The target is an MmcQ/YjbR family DNA-binding protein from Actinomycetota, possibly a single domain of it.

Target sequence: MRLPEVTEGTFYGTAALKVRGKGFCRMWSEREYNRDDVHDSEVLVVFCEPEAKESLLDSYPEVLFSTPHYEGYGAMLIRLGEVDLEDLAEWLEDSYRRRAPAALLRRLDR

Starting binder: MSDILTIDGFEIDFENNEIKEISSSSFLSKLSPKAHRVIVKILTEGLDKETQQKAIKKLIEKREKQ

In silico complex, binder last:
Amino acid sequence: MRLPEVTEGTFYGTAALKVRGKGFCRMWSEREYNRDDVHDSEVLVVFCEPEAKESLLDSYPEVLFSTPHYEGYGAMLIRLGEVDLEDLAEWLEDSYRRRAPAALLRRLDR
Amino acid sequence: MSDILTIDGFEIDFENNEIKEISSSSFLSKLSPKAHRVIVKILTEGLDKETQQKAIKKLIEKREKQ
């Protein structure tokens, strides 16, 4: 699969990937690792369908997680040290598609 | 329309299967080596096989020289 028009930048003060100026994934800062007491893996934040979040967390408990800070929010946390390539690609595409402008998505889907 | 990825100091042109080094620093340099390899592979999907391998090699080599 292909994610066109991706650029790098910052989003919430940390390194991020963006589509047309909208961040669709970002790294945690040291402050966030300390806030949520996570020290066992590098973490990538992605957007997800809020209604699908709990099912995803239940299906991939070694890889996907959330913390109280993200409760009720359409984002989930990926343990980059545990995720395989195919799963990460799928979740990056899903997050990208939630953030990309509809006109761009229509060109991709033609 | 051109389909361009600008990452890690490179400009990758998916329409023409080309890669060109530019001067900016990057998101990928902040990743662990394992995460870097996975994300680079995902981001370069859509290039022909030879060009993808070249792009991945250049991105890894640039990171390793830092």
């Amino acid at each position: 699969m292909r994610l066109p028009e991706v650029t790098e930048g910052t989003f919430y003060g940390t390194a991020a990937l963006k589509v047309r100026g909208k961040g669709f994934c970002r790294m945690w800062s040291e402050r966030e690792y300390n806030r949520d007491d996570v020290h066992d893996s590098e973490v990538l934040v992605v957007f997800c369908e809020p209604e699908a979040k709990e099912s995803l967390l239940d299906s991939y408990p070694e890889v996907l997680f959330s913390t109280p800070h993200y409760e009720g929010y359409g984002a989930m946390l990926i343990r980059l040290g545990e995720v395989d390539l195919e799963d990460l690609a799928e979740w990056l595409e899903d997050s990208y598609r939630r953030r990309a402008p509809a006109a761009l998505l229509r060109r991709l889907d033609r | 329309m051109s389909d361009i990825l600008t990452i890690d100091g490179f400009e990758i042109d998916f329409e023409n299967n080309e890669i060109k080094e530019i001067s900016s620093s990057s998101f990928l340099s902040k990743l662990s080596p394992k995460a870097h390899r996975v994300i680079v592979k995902i981001l370069t999907e859509g290039l022909d096989k030879e060009t993808q391998q070249k792009a991945i090699k250049k991105l890894i080599e640039k990171r390793e020289k830092q």

The structures and binding effects described here may be plausible, but all are computed and none is measured.

The first mutant combines I7H, in the binder's first strand, with V38M, in its first helix. I7 rests against target E8, and V38 against target L85. The predicted effect is strongly positive, and this mutant becomes the template. The binder shifts: H7 has no lasting partner, while M38 reaches target V83, D84, L85 and L88. Binder F27 also gains target C25 and L44, though contacts near the binder's N-terminus are lost. Methionine may cover the helical patch better than the shorter valine, but the two substitutions cannot be separated.

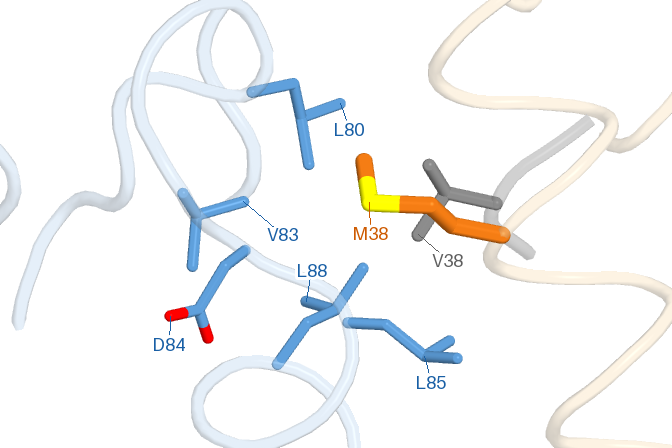
V38M, with the old side chain in gray, the new one in orange, and target L80, V83, D84, L85 and L88 in blue. Each close-up shows one of several predicted models, with close polar atoms joined by dashes; the description keeps to bonds found in a majority of the models.

M38E and K41D alter the methionine covering that patch and a helix lysine lying against target L85. The mutant scores below the template and is dropped. Both acidic residues touch L85, but position 38 loses the rest of the patch. Carboxylates probably sit poorly beside leucines and the acidic target D84.

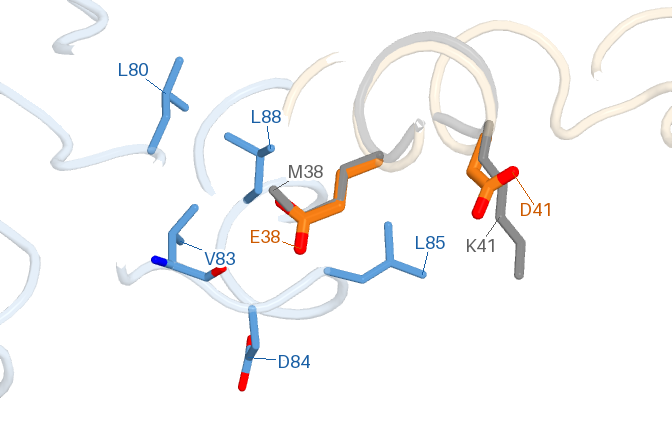
M38E and K41D beside target V83, D84, L85 and L88.

Next come L31F and I42S. Binder loop residue L31 touches target M27, and helix residue I42 nestles among target L85, L88, A89 and L92. The pair is expected to reduce affinity sharply, and the binder can no longer be placed reliably. Serine may leave the leucine cluster uncovered, phenylalanine may crowd M27, or both.

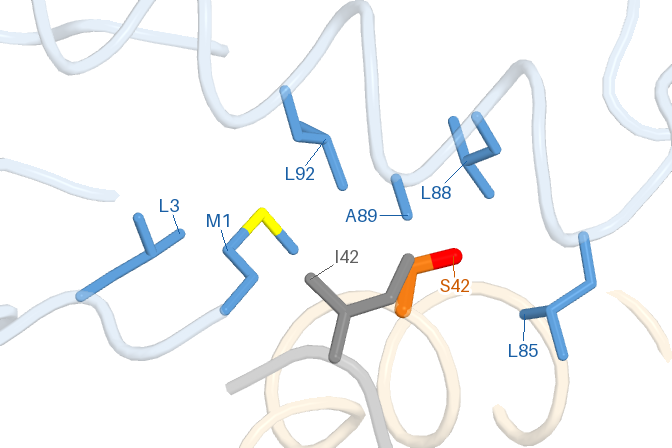
I42S with target L85, L88, A89 and L92.

L5V and A35I change a binder strand residue with no stable partner and a helix alanine facing target L80. By the model, this mutant is much less likely to bind. I35 still meets L80, but binder K30 loses target M27, and binder K34 loses its hydrogen bond to the backbone of target G81. Isoleucine may be too bulky here, though this pair alone cannot show it.

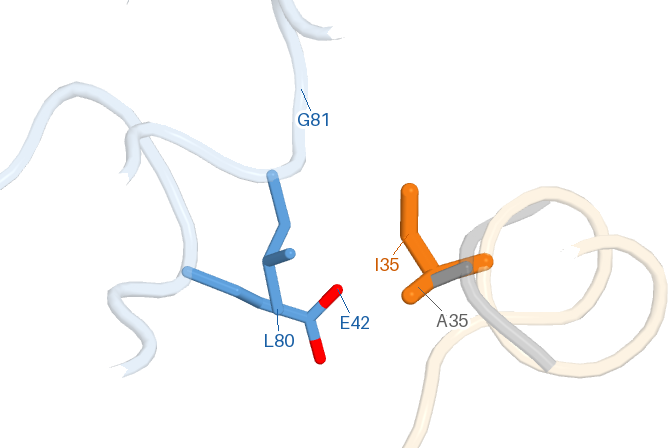
A35I near target E42, L80 and G81.

S26T adds a methyl group to a binder loop serine that grazes target E8. The predicted effect is neutral, so the template stays. Threonine brushes target E8, G9 and A15, apparently too lightly to matter.

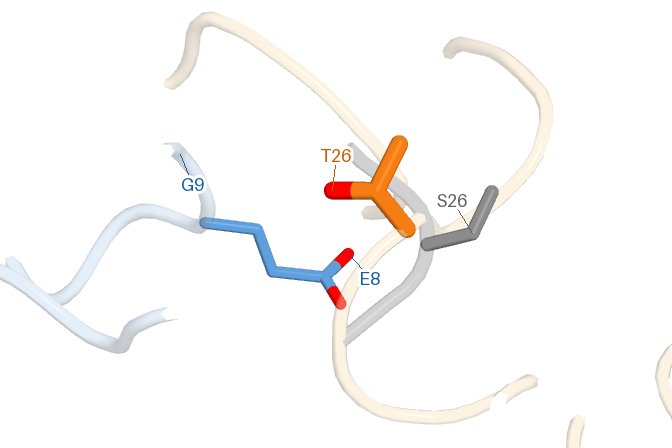
S26T beside target E8 and G9.

D8L and S25G both fall in binder loops, where D8 has no persistent contact and S25 only skims target E8. Together they are expected to enhance affinity greatly, and the mutant becomes the template. The binder moves again. L8 lies against target V6 and forms a backbone-to-backbone hydrogen bond with it, binder L5 and H7 reach target M1, and H7 also meets target P4. G25 stays marginal. Replacing an acid with leucine plausibly suits a stretch that combines nonpolar V6 with acidic neighbours, although glycine's flexibility may contribute.

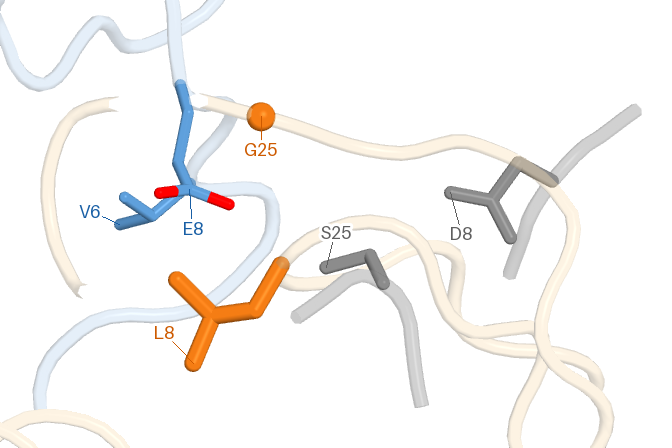
D8L and S25G near target V6 and E8, with the old binder laid onto the new pose.

L31D and K34W replace the binder leucine against target M27 and the lysine bonded to the backbone of target G81. The mutant scores far below the template and yields no dependable complex. Aspartate would bring charge against a methionine, and tryptophan would lack lysine's flexible reach, so either could be responsible.

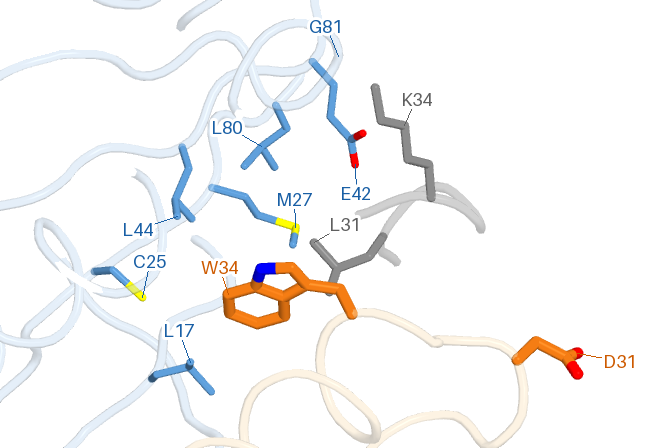
L31D and K34W laid onto the template's pose, near target M27, E42, L80 and G81.

A35I is now made alone, again at the alanine facing target L80. Its predicted effect is strongly negative. I35 keeps that contact, but binder H7 loses target M1, P4 and E5, and small gains elsewhere do not compensate. The substitution is therefore unfavorable by itself, probably because a branched side chain in a tight spot displaces the binder enough to loosen distant contacts.

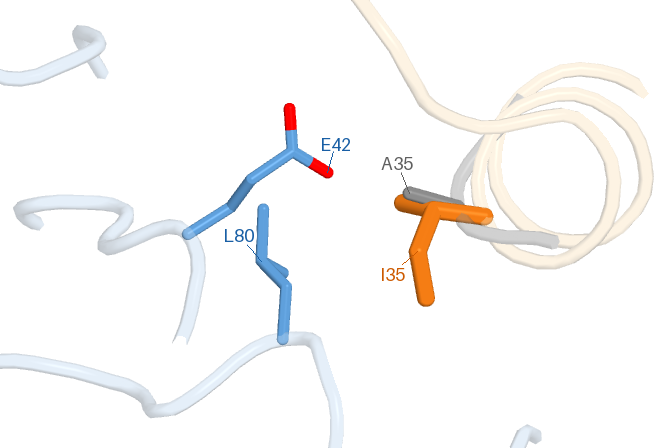
A35I beside target E42 and L80.

S26T returns on the current template, where the binder serine lightly touches target E8 and A15. Predicted affinity is essentially unchanged, and serine is kept. Threonine makes the same faint contacts, as suits a position at the rim of the interface.

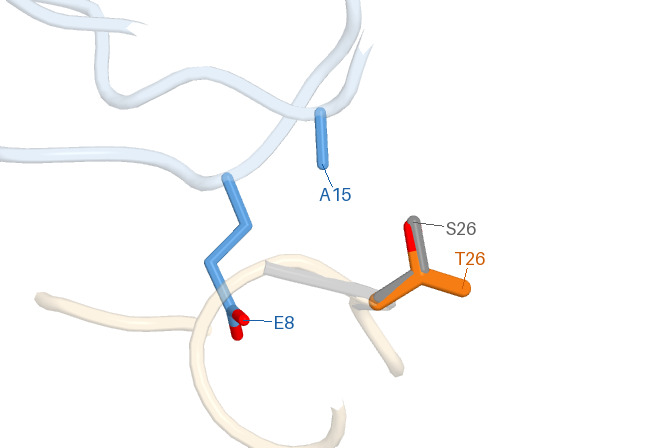
S26T beside target E8 and A15.

A55L enlarges a residue in the binder's second helix that has no regular contact with the target. The mutant scores above the template and replaces it. L55 does not engage the target either, while binder L43 trades target V6 for L3. The contacts do not explain the gain; better packing within the binder is one possibility.

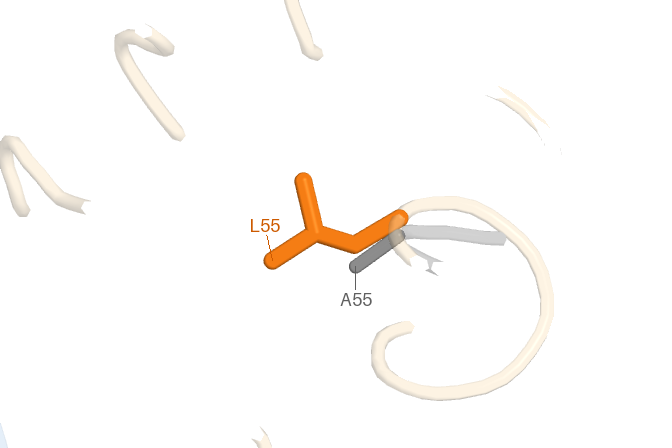
A55L, with no target residue close enough to be drawn.

L28V and L31I swap the leucines of one binder loop for beta-branched residues. L28 lies against target E8 and hydrogen-bonds to it through the backbone, while L31 touches target M27. The model finds this mutant far less likely to bind and gives it no trustworthy placement. Both positions remain nonpolar, which suggests that shape matters at one or both: branching next to the backbone may distort the loop.

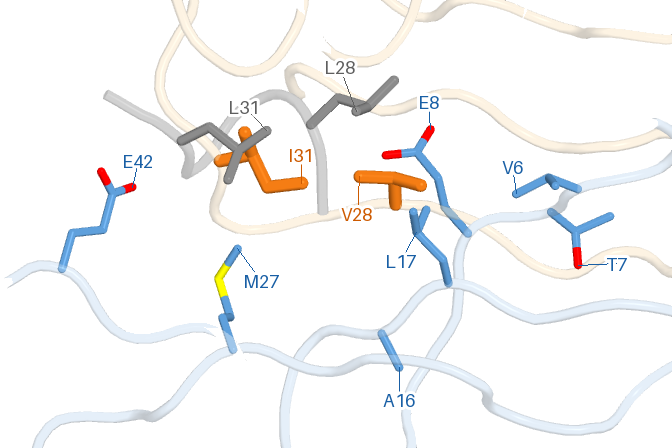
L28V and L31I laid onto the template's pose, near target V6, E8, L17 and M27.

E45S changes a binder loop glutamate that holds target R2 through a salt bridge, side-chain packing and a backbone-to-backbone hydrogen bond. The mutant scores level with the template and is not adopted. Only the backbone bond survives, so the salt bridge seems to add little, as is common for exposed charge pairs.

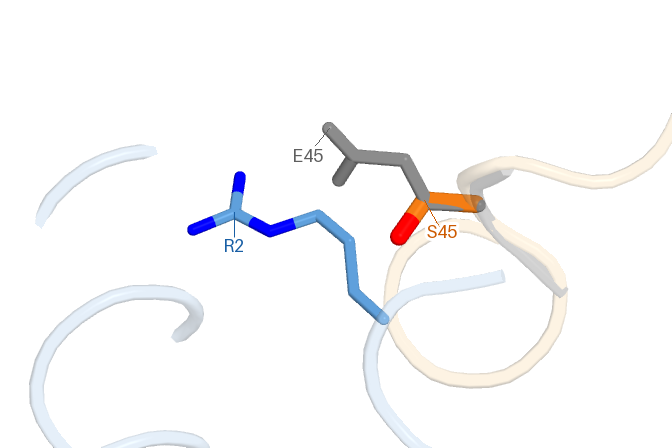
E45S beside target R2.

E45G removes the same side chain from target R2 altogether. Again the predicted effect is neutral, and glutamate stays. Glycine keeps the backbone bond, although binder L43 loses target L3. As with serine, whatever this position contributes appears to come from its main chain.

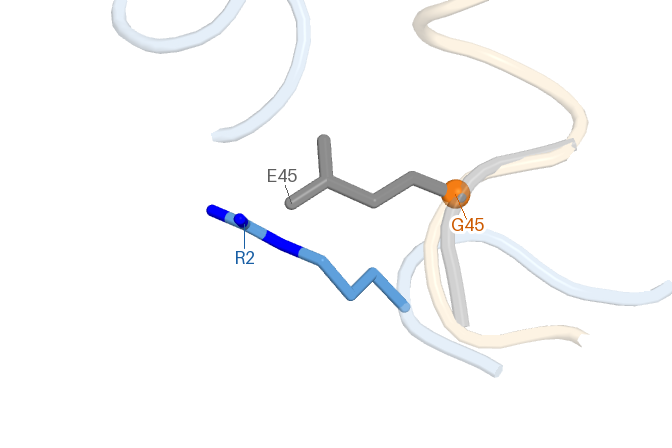
E45G beside target R2.

F27L alters the binder loop residue that spreads across the target's sheet, touching E8, A15, A16, L17, C25, R26, M27 and L44. It is expected to reduce affinity greatly. Leucine keeps the backbone hydrogen bond to E8, but its packing shrinks to A15 and L17. Nonpolar character alone is evidently insufficient, and the broad, flat ring is probably needed to fill this site.

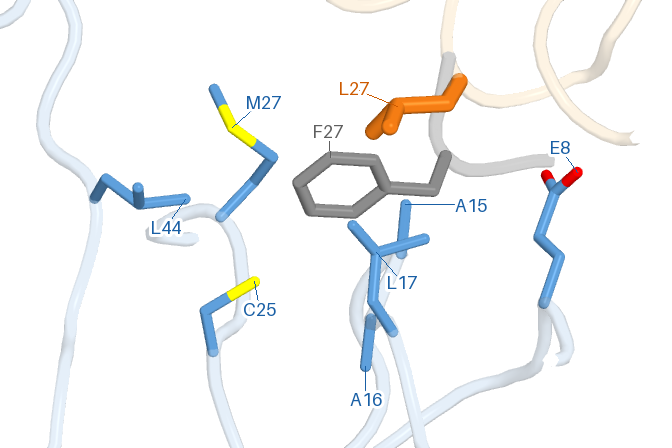
F27L among target E8, A15, A16, L17, C25, M27 and L44.

L8P and K41D affect the binder leucine paired with target V6 and the lysine against target L85. The mutant scores far below the template. P8 touches target V6 and E8 but loses the backbone bond, and neighbouring binder H7 loses its bonds to the backbone of target E5 and V6. D41 scarcely reaches L85. Proline has no amide hydrogen and restricts the chain, which could explain the broken pairing, though aspartate may share responsibility.

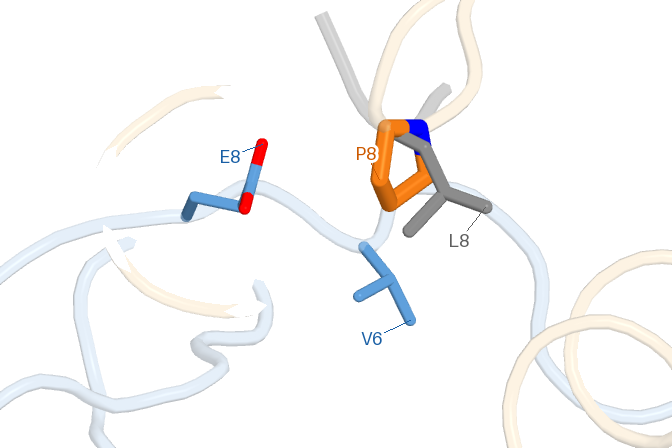
L8P beside target V6 and E8.

S26F and I39V modify peripheral binder positions: loop residue S26 skims target E8, G9 and A15, and helix residue I39 skims target L88 and L92. No real change in affinity is predicted, and the template stands. F26 makes a backbone hydrogen bond to E8, while V39 just brushes L88. Both positions seem tolerant, unless opposing effects cancel.

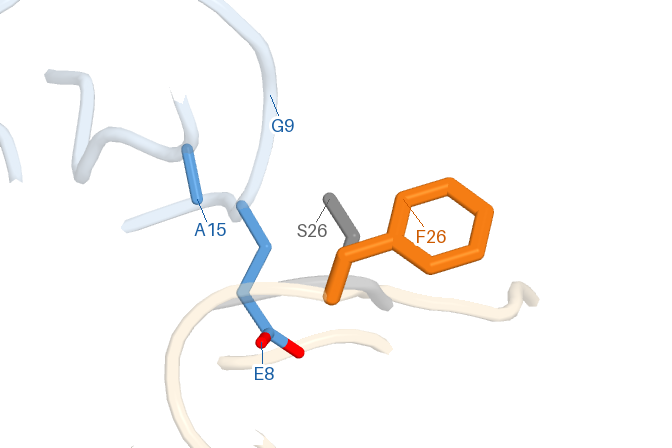
S26F near target E8, G9 and A15.

L31D is paired with K41Y, changing the binder's contacts with target M27 and L85 respectively. The predicted effect is strongly negative, and no reliable arrangement emerges. Every mutant that replaces L31 has fared this way, which points to a need for leucine there, but each also carries another substitution.

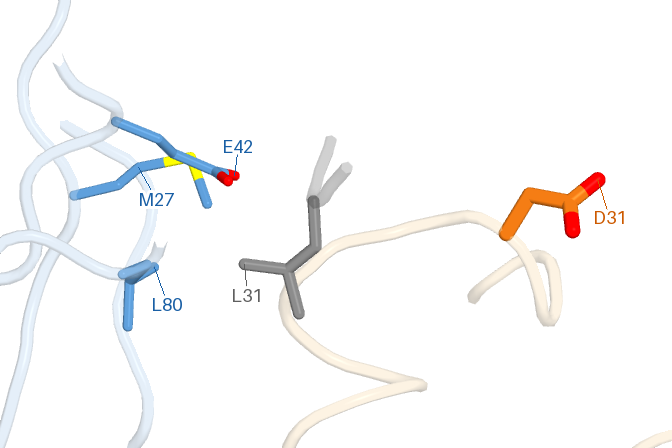
L31D laid onto the template's pose, near target M27, E42 and L80.

I42R puts arginine in place of the binder isoleucine enclosed by target L85, L88, A89 and L92. By the model, binding becomes much less likely, and the complex is too uncertain to read contacts from. This substitution is enough on its own, probably because it forces a long, charged side chain into a nonpolar cluster. That reading also fits the earlier mutant carrying polar serine here.

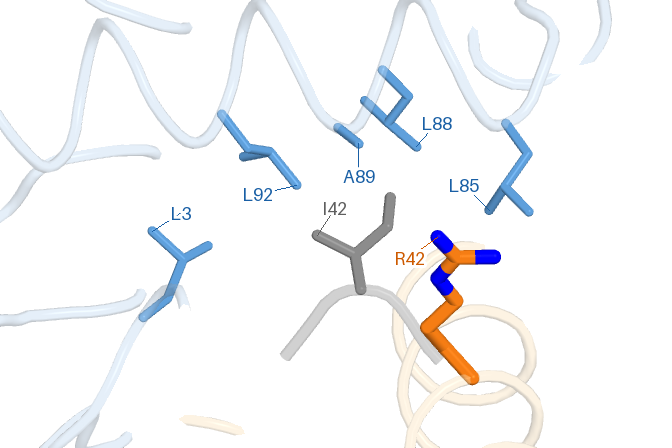
I42R laid onto the template's pose, among target L3, L85, L88, A89 and L92.

The best design overall carries I7H, D8L, S25G, V38M and A55L. It scores far above the starting binder, with a confidently predicted interface.

Final binder: MSDILTHLGFEIDFENNEIKEISSGSFLSKLSPKAHRMIVKILTEGLDKETQQKLIKKLIEKREKQ

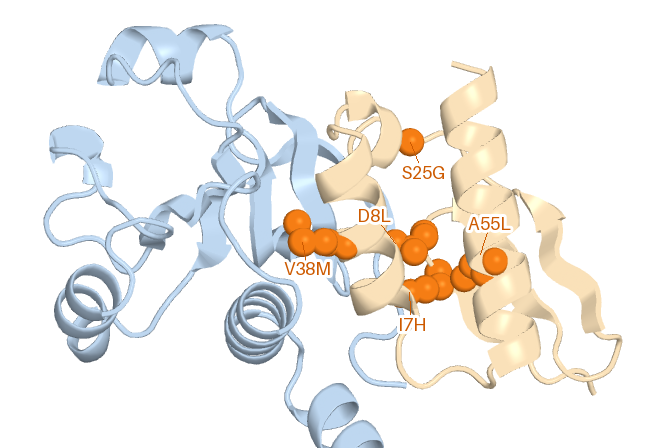
The whole final complex, with the target in pale blue, the binder in pale orange and the side chains that differ from the start as orange spheres.

The predictions favor a binder that covers the target's sheet and its helical leucine cluster with well-fitted nonpolar side chains. The clearest preferences, each shown by a lone substitution, are the aromatic F27 on the sheet around target A15, L17 and C25, the nonpolar I42 among target L85, L88, A89 and L92, and the small A35 against target L80.

Evidence from paired substitutions also favors a long nonpolar residue such as M38 over target L85 and L88, and keeping the binder's L28 and L31 against target E8 and M27. Along the target's N-terminal stretch, the best design uses H7 and L8 to combine packing with hydrogen bonds to the backbone of target E5 and V6. Leucine is preferred to alanine at binder position 55, for reasons the interface does not reveal.

The predictions argue against leucine at binder position 27, added bulk at 35 and charge at 42. Less certainly, they disfavor acids at 31, 38 and 41 and proline at 8. Binder positions 26 and 45, and probably 39, tolerate the changes tried, and the salt bridge to target R2 appears dispensable.